# Editing a nanobody against an HMA domain

The target is an HMA domain-containing protein from a candidate division Zixibacteria bacterium, possibly just one domain of it.

Target: MKRLKITGMKCPECAQTIKNSLEKVDGVDSALVDLDKDEATIMFEGSGPNDEALITAVKDSGYTADVITPTSKK

Starting nanobody, numbered sequentially: QVQLQESGGGLVQPGGSLRLSCAASGSIAGIDIMGWYRQDPGKGRELVALIFSSGYLYYAGSVKGRFTISRDNAKNTVYLEMSSLKPEDTAVYYCNAETRSPTVTADDFWGQGTQVTVSS

Structure prediction before any mutation:
Amino acid sequence: MKRLKITGMKCPECAQTIKNSLEKVDGVDSALVDLDKDEATIMFEGSGPNDEALITAVKDSGYTADVITPTSKK
Amino acid sequence: QVQLQESGGGLVQPGGSLRLSCAASGSIAGIDIMGWYRQDPGKGRELVALIFSSGYLYYAGSVKGRFTISRDNAKNTVYLEMSSLKPEDTAVYYCNAETRSPTVTADDFWGQGTQVTVSS
Repeated sequence: MKRLKITGMKCPECAQTIKNSLEKVDGVDSALVDLDKDEATIMFEGSGPNDEALITAVKDSGYTADVITPTSKK
Repeated sequence: QVQLQESGGGLVQPGGSLRLSCAASGSIAGIDIMGWYRQDPGKGRELVALIFSSGYLYYAGSVKGRFTISRDNAKNTVYLEMSSLKPEDTAVYYCNAETRSPTVTADDFWGQGTQVTVSS
């Protein structure tokens, strides 16, 4: 999976618009947009979507996204 | 620091069932997402199922309808109940946990893996 921090998302309609845009990106199986956390989670099989494509999809919807980078811990 | 311990793997015939367990310990209050990945030798890890702190569930298309993810919060344990197992489900299964991300980084923890073998 990939996770995005989303800025400017303030309402359920915003979350649905962002979800719809993210799910159109090549390689995305589904997206979960969480208004309370200001996050989207991108679920996929295989190599998955390009990070820049995800960021662009959110930007084209009128919002800002940053990729959340997982730091593996032992 | 989070530690994840998988159990429940083994050898089973096609059509059989197994239940995997993943017990979480340590600083677990910050965990937001837990799930299962699986890996064949020489390949990358593939997402199988996720359970979110909100209760939302995700299943990969290849396992939907056959696998069930659940959580027992009292035991801090996540389960993967696998039914109608196929030889294609043969893999090492890894438990994963990711923390909440107040910024643009999150901590990512993995178990050691448990082998599931489906063989006729």

All structures and binding effects here are computed predictions, not laboratory measurements.

## The CDR loops and the target's strands

Q: The starting nanobody is the reference. Its Ile33, in CDR1, rests against target Met1 and Arg3, and Phe109, in CDR3, against target Lys73. What does Ile33Pro + Phe109Leu do?

A: It is expected to hurt. Pro33 keeps only Met1, Leu109 finds no steady partner, and binder Asp32 loses its salt bridge to Arg3. Both smaller side chains may cover too little.

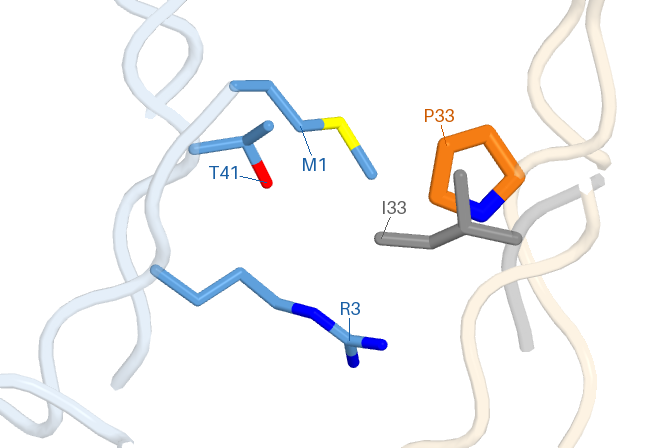
Ile33Pro near target Met1 and Arg3, with the old side chain gray, the new orange and target residues blue. Each close-up shows one of several predicted models, with close polar atoms joined by dashes; the description keeps to bonds found in a majority of the models.

Q: Binder Asp32 forms salt bridges with target Arg3 and Lys37, beside Ile33. In CDR3, Ser101 contacts target Lys5 and Ile68, while Ala106 pairs backbones with target Thr69 and Thr71. What about Asp32Pro + Ile33Glu + Ser101Leu + Ala106Lys?

A: This is expected to hurt badly. No reliable complex emerges, so the damage cannot be traced.

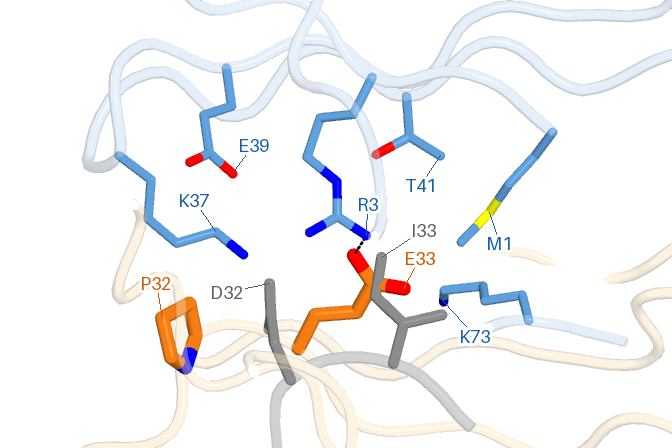
Ile33Glu and Asp32Pro near target Met1, Arg3 and Lys37.

Q: Besides Ile33, consider CDR2's Tyr56, on target Leu32; CDR3's Pro102, grazing target Lys5; and Val104, contacting target Asp66 and Thr69. How does Ile33Met + Tyr56His + Pro102Tyr + Val104Phe fare?

A: The variant is expected to hurt. His56 keeps Leu32, but Met33 touches only Met1, Tyr102 holds nothing, and Phe104 shifts to target Lys5 and Ile68. Lost backbone bonds to Thr69 and Arg3 may contribute.

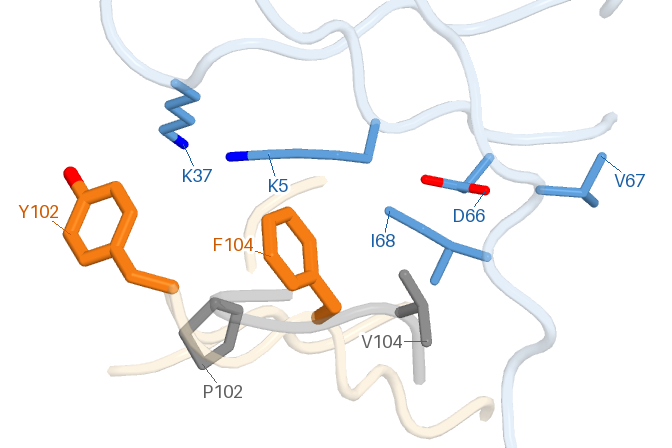
Val104Phe and Pro102Tyr near target Lys5, Asp66 and Ile68.

Q: CDR2's Phe52 covers target Leu32 and Thr41. CDR3's Asp108 lies on target Pro70 and pairs backbones with target Thr71 and Lys73. Changing these with Asp32 and Pro102, what follows from Asp32Arg + Phe52Pro + Pro102Leu + Asp108Ser?

A: It is expected to hurt severely, and the binder's placement becomes uncertain. Arg32 could repel target Arg3 and Lys37, though no edit is isolated.

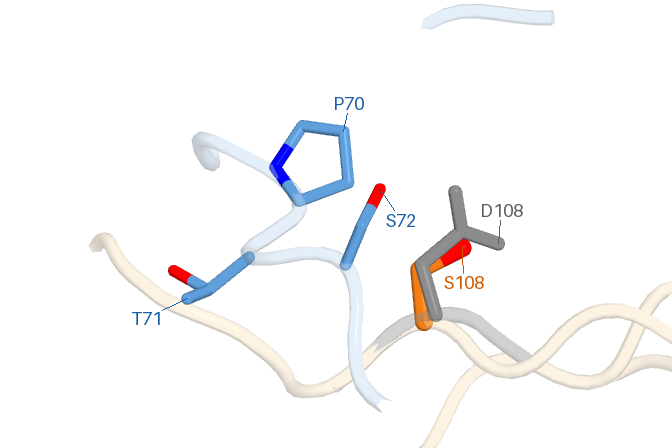
Asp108Ser near target Pro70, Thr71 and Ser72.

Q: In CDR2, Tyr58 hydrogen-bonds to target Asp29 and leans on both it and target Met43. What happens with Tyr58Arg?

A: This edit alone is expected to hurt greatly, leaving no dependable binding mode. Although arginine could complement Asp29, the site probably favors a flat ring with a hydroxyl.

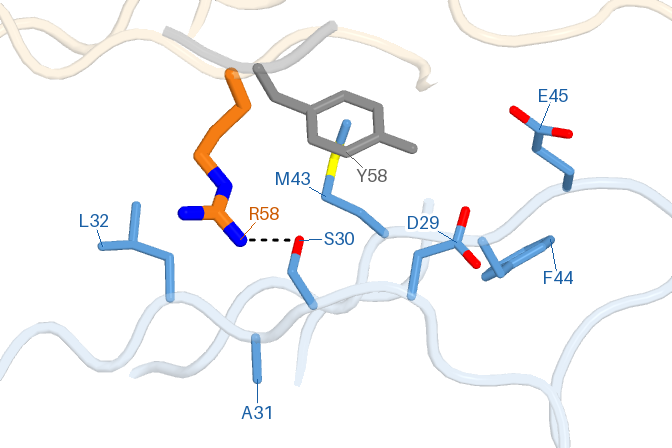
Tyr58Arg near target Asp29 and Met43.

Q: Return to Ile33, on target Met1 and Arg3, and Phe109, on target Lys73. What about Ile33Asp + Phe109Trp?

A: The pair is expected to hurt. Trp109 keeps Lys73, and Asp33 forms a salt bridge with Arg3 but leaves Met1. The charge pair may not repay the lost hydrophobic contact and CDR3 backbone bonds.

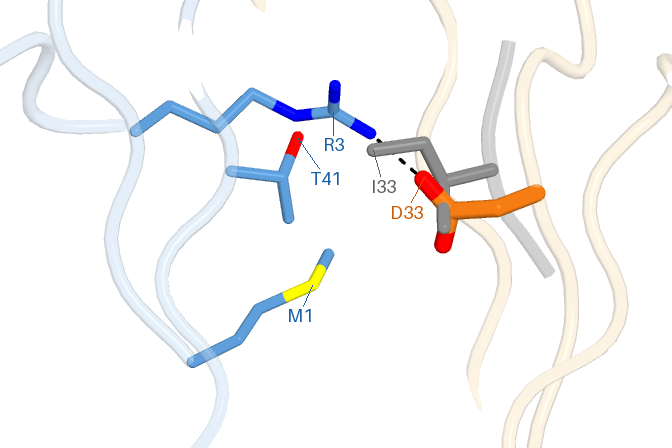
Ile33Asp near target Met1 and Arg3.

## CDR3 and the target's tail

Q: Binder Asp107 lies against target Lys73 and forms a salt bridge with it. What does Asp107Trp do?

A: It is expected to help, and becomes the reference. Trp107 spreads over target Thr71 and Lys73, while binder Ala106 settles on target Pro70. The broader packing plausibly outweighs losing the salt bridge and backbone bonds to target Thr69.

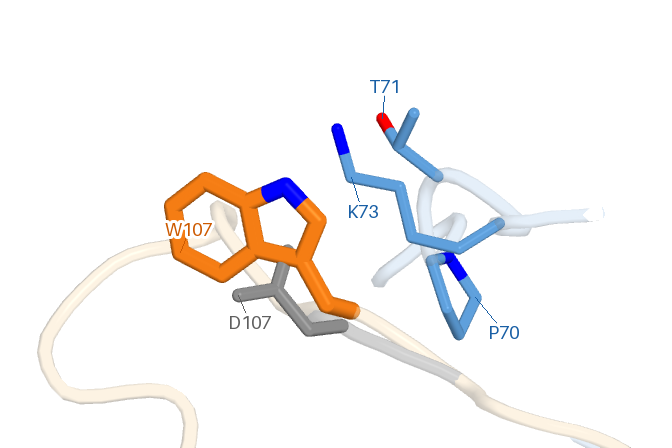
Asp107Trp near target Pro70, Thr71 and Lys73.

Q: CDR1's Met34 has no steady target partner. Binder Asp108 now contacts the target from Pro70 through Lys73, including hydrogen bonds to Ser72. How does Met34Val + Asp108Glu compare?

A: Together they are expected to help, and both enter the reference. Glu108 keeps the packing and the Thr71 backbone bond but drops those to Ser72 and Lys73. Val34 still holds nothing, so the contacts leave this gain unexplained.

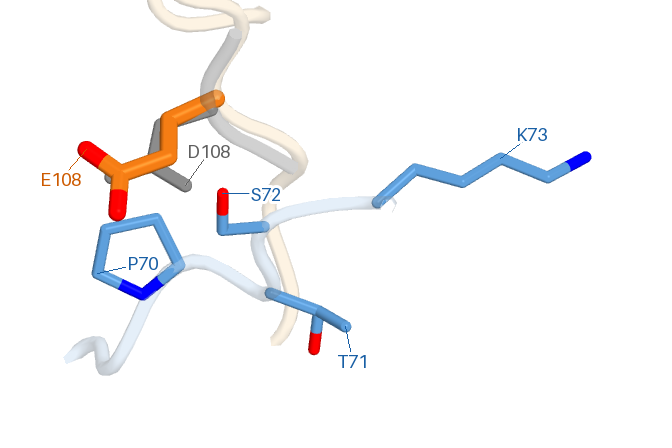
Asp108Glu near target Pro70, Thr71, Ser72 and Lys73.

Q: CDR3's Thr99 hydrogen-bonds to target Arg3 through its backbone. What about Thr99Leu?

A: This is expected to hurt. The bond survives and CDR3 regains backbone pairing with target Thr69, but binder Glu98 and Ala106 leave target Pro70. The edit may act through loop shape.

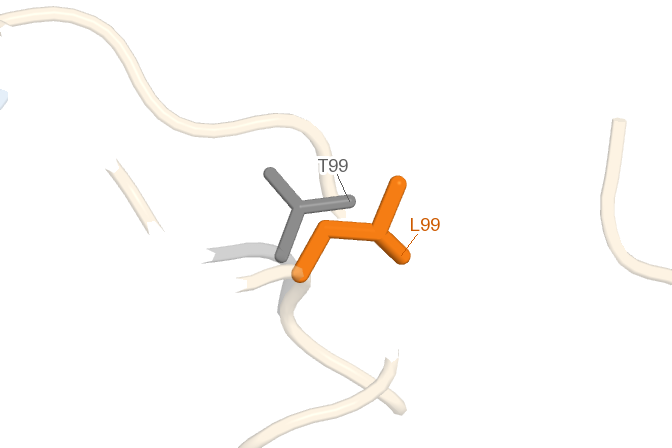
Thr99Leu, with no target residue close enough to draw.

Q: CDR3's Glu98 touches target Met1 and Pro70 and forms a salt bridge with target Arg3. Binder Ser101 contacts target Lys5 and Ile68. What comes of Glu98Tyr + Ser101Ile?

A: The variant is expected to hurt. Tyr98 packs on Arg3 and hydrogen-bonds to target Glu39, while Ile101 disengages. Arg3 loses its salt bridges to both binder Asp32 and Glu98, a likely cost.

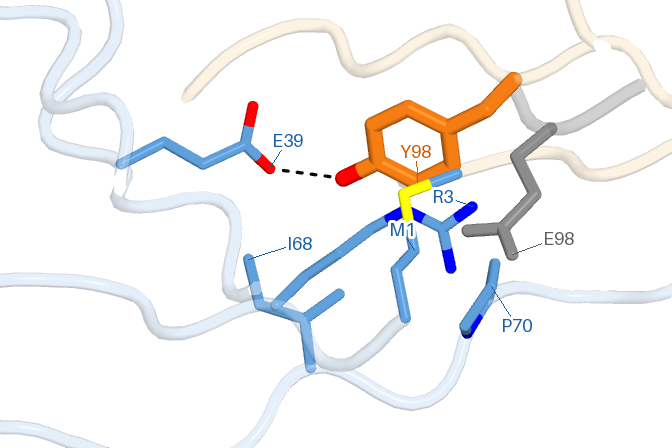
Glu98Tyr near target Met1, Arg3, Glu39 and Pro70.

## Around target Met1 and Arg3

Q: In CDR2, Leu50 nestles against target Met1 and Met43, and Tyr56 against target Leu32. What does Leu50Trp + Tyr56Phe do?

A: It is expected to hurt considerably, and no trustworthy complex results. Tryptophan may crowd the methionines, though the lost hydroxyl could also matter.

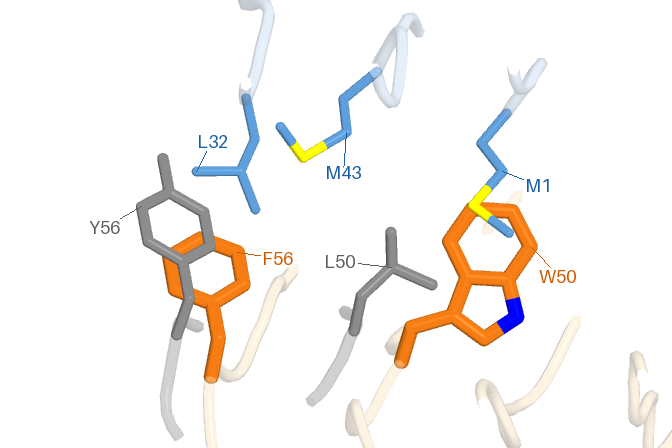
Leu50Trp and Tyr56Phe near target Met1, Leu32 and Met43.

Q: Ile33 touches target Met1 and Arg3, and Thr99's backbone bonds to Arg3. How about Ile33Val + Thr99Ile?

A: These edits are expected to hurt substantially. Val33 retains only Met1, Ile99 disengages, and binder Ser101 leaves target Lys5 and Ile68. A looser hold around Arg3 may be responsible.

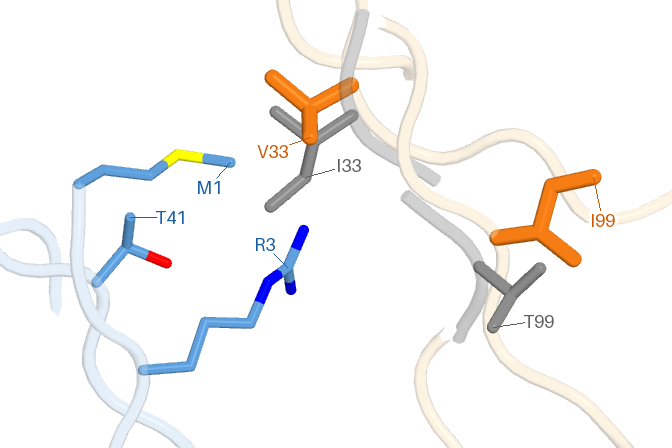
Ile33Val and Thr99Ile near target Met1 and Arg3.

Q: Binder Ala106 sits on target Pro70 and pairs backbones with target Thr71. What follows from Ala106Gln?

A: It is expected to hurt sharply. Gln106 keeps the pairing and adds hydrogen bonds to target Arg3 and Glu39, but leaves Pro70, and binder Ser101 loses its contacts. The longer side chain may displace the loop.

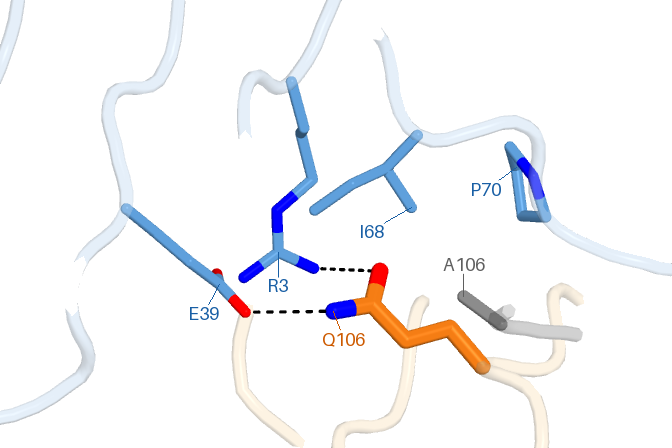
Ala106Gln near target Arg3, Glu39 and Pro70.

Q: Thr99 bonds to target Arg3, and Trp107 in this reference rests on target Thr71. What about Thr99Asp + Trp107Met?

A: The pair is expected to hurt a great deal. Asp99 keeps the backbone bond, Met107 touches Thr71 and target Lys73, and binder Ser101 again disengages. These contacts hardly explain so large a drop.

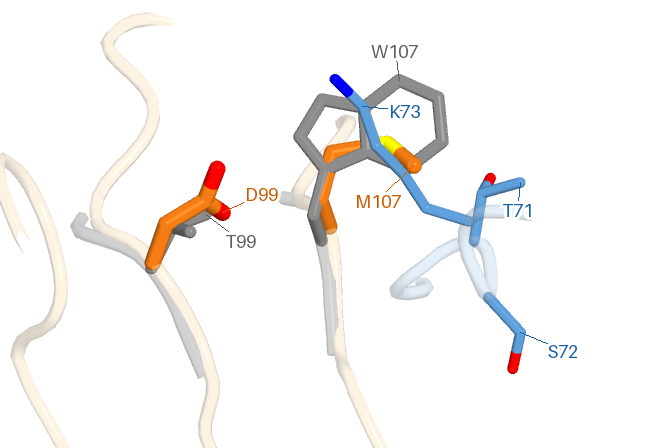
Trp107Met and Thr99Asp near target Thr71 and Lys73.

Q: Binder Asp32 bridges target Arg3 and Lys37, though it also lies near the like-charged target Glu39. What does Asp32Thr do?

A: Alone, it is expected to hurt heavily. Thr32 merely brushes Arg3, and binder Ser101 loses its bond to target Lys5. The salt bridges apparently matter more than any repulsion from Glu39.

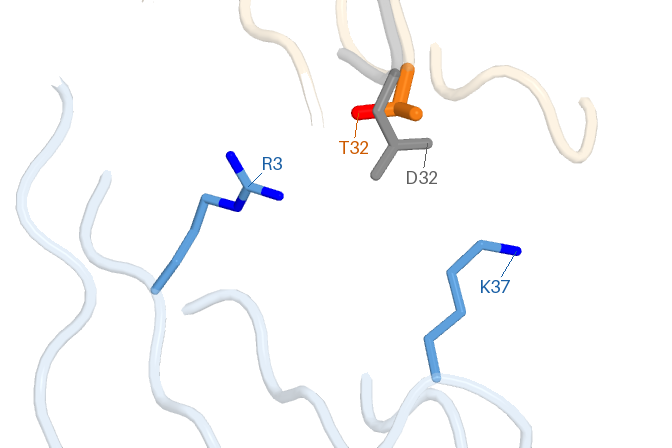
Asp32Thr near target Arg3 and Lys37.

## Across CDR3 and CDR2

Q: In CDR3, Thr99 bonds to target Arg3, Pro102 and Thr103 graze target Lys5, Thr103 also skims target Ile68, and Trp107 rests on target Thr71. How does Thr99Arg + Pro102Gly + Thr103Arg + Trp107Asp fare?

A: It is expected to help, and all four edits enter the reference. Arg103 forms a salt bridge with target Asp66, Asp107 restores the one with target Lys73, and binder Arg100 packs on Arg3 and target Glu39. Arg99 and Gly102 lack steady partners, and binder Ser101 lets go. Better charge pairing may explain the gain, but no single edit can take credit.

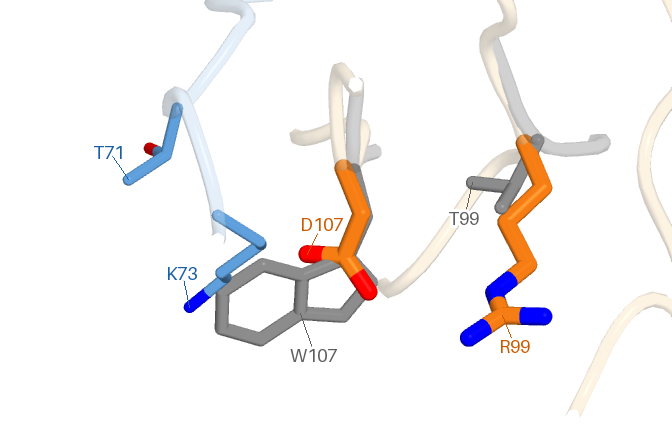
Trp107Asp and Thr99Arg near target Thr71 and Lys73.

Q: Leu50 touches target Met1 and Met43, Tyr58 bonds to target Asp29, and Glu98 and Asp107 pair with target Arg3 and Lys73 respectively. What about Leu50Gly + Tyr58Phe + Glu98Phe + Asp107Met?

A: This is expected to hurt badly. Gly50 and Met107 scarcely reach the target, Phe58 packs without the hydrogen bond, and Phe98 only leans on Arg3. The salt bridges from binder positions 32, 98 and 107 vanish, probably adding to the cost.

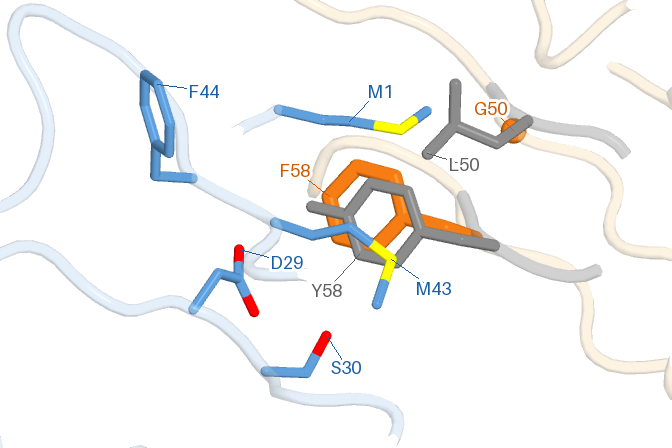
Tyr58Phe and Leu50Gly near target Met1, Asp29 and Met43.

Q: CDR2's Tyr59 only skims target Asp29. What does Tyr59Gln do?

A: It is expected to make little difference, and the reference stays. Gln59 has no steady partner, while binder Ser62 gains a hydrogen bond to target Glu45. Position 59 seems peripheral.

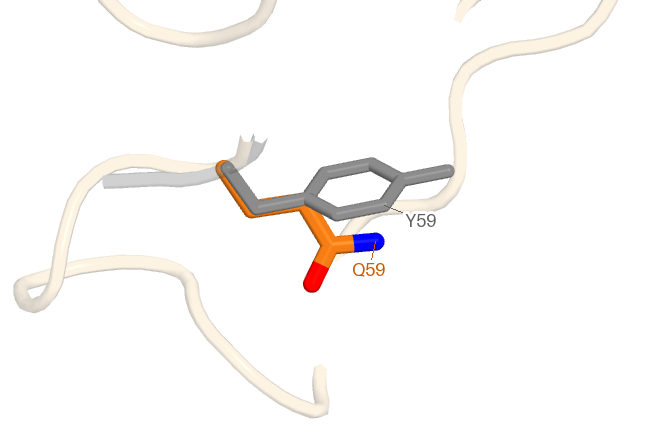
Tyr59Gln, with no target residue near enough to draw.

Q: Asp32 and Asp107 form salt bridges with the target, Leu50 meets its Met1 and Met43, and Ala106 pairs backbones with its Thr69 and Thr71. What comes of Asp32Asn + Leu50Ser + Ala106Pro + Asp107His?

A: The variant is expected to hurt severely, with no convincing placement. It removes two negative charges, a hydrophobic side chain and a backbone hydrogen-bond donor, any of which could matter.

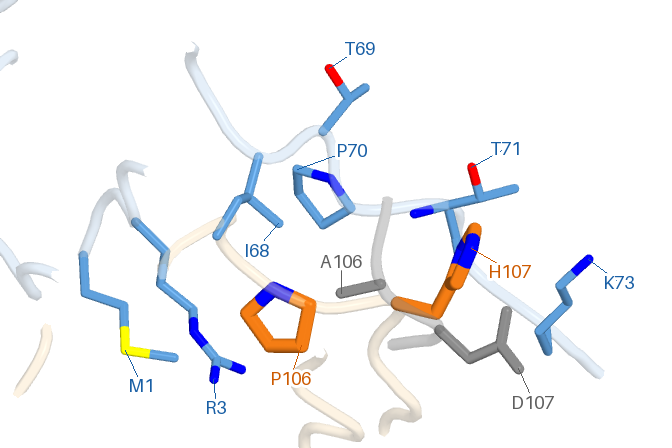
Ala106Pro and Asp107His near target Thr69, Thr71 and Lys73, with the variant laid onto the earlier design's pose.

## What the predictions favor

The best design carries Met34Val + Thr99Arg + Pro102Gly + Thr103Arg + Asp108Glu, with position 107 back to aspartate. It is predicted to bind far better than the start, through a confidently modelled interface.

Final nanobody: QVQLQESGGGLVQPGGSLRLSCAASGSIAGIDIVGWYRQDPGKGRELVALIFSSGYLYYAGSVKGRFTISRDNAKNTVYLEMSSLKPEDTAVYYCNAERRSGRVTADEFWGQGTQVTVSS

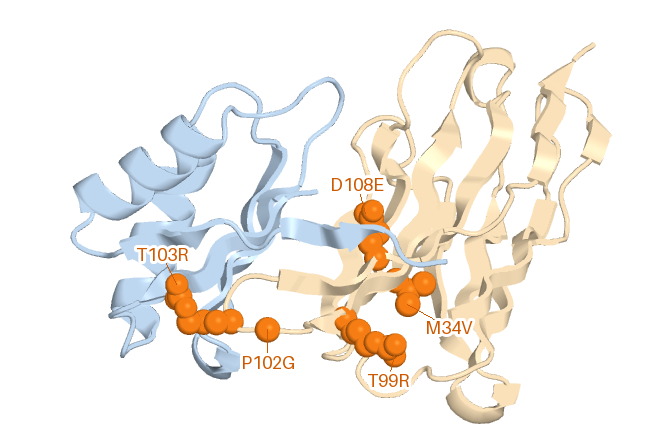
The final complex, target pale blue and binder pale orange, with side chains that differ from the start as orange spheres.

The predictions favor acidic side chains at binder positions 32 and 98, facing target Arg3, with Asp32 also reaching target Lys37. Binder Arg100 and Arg103 complement target Glu39 and Asp66. Hydrophobic Ile33, Leu50 and Phe52 cover the target's Met1, Met43 and Leu32, and Tyr58 supplies a ring and hydroxyl at target Asp29.

Along the target's Thr69 to Lys73, the predictions favor CDR3 backbone pairing, a small residue at binder position 106, and Asp or Trp at 107, depending on the surrounding loop.

The clearest things to avoid are losing Asp32's charge, trading Tyr58 for arginine and enlarging Ala106. Replacing Ile33, Leu50 or Glu98 also looks unfavorable, although those edits only ever come in combination.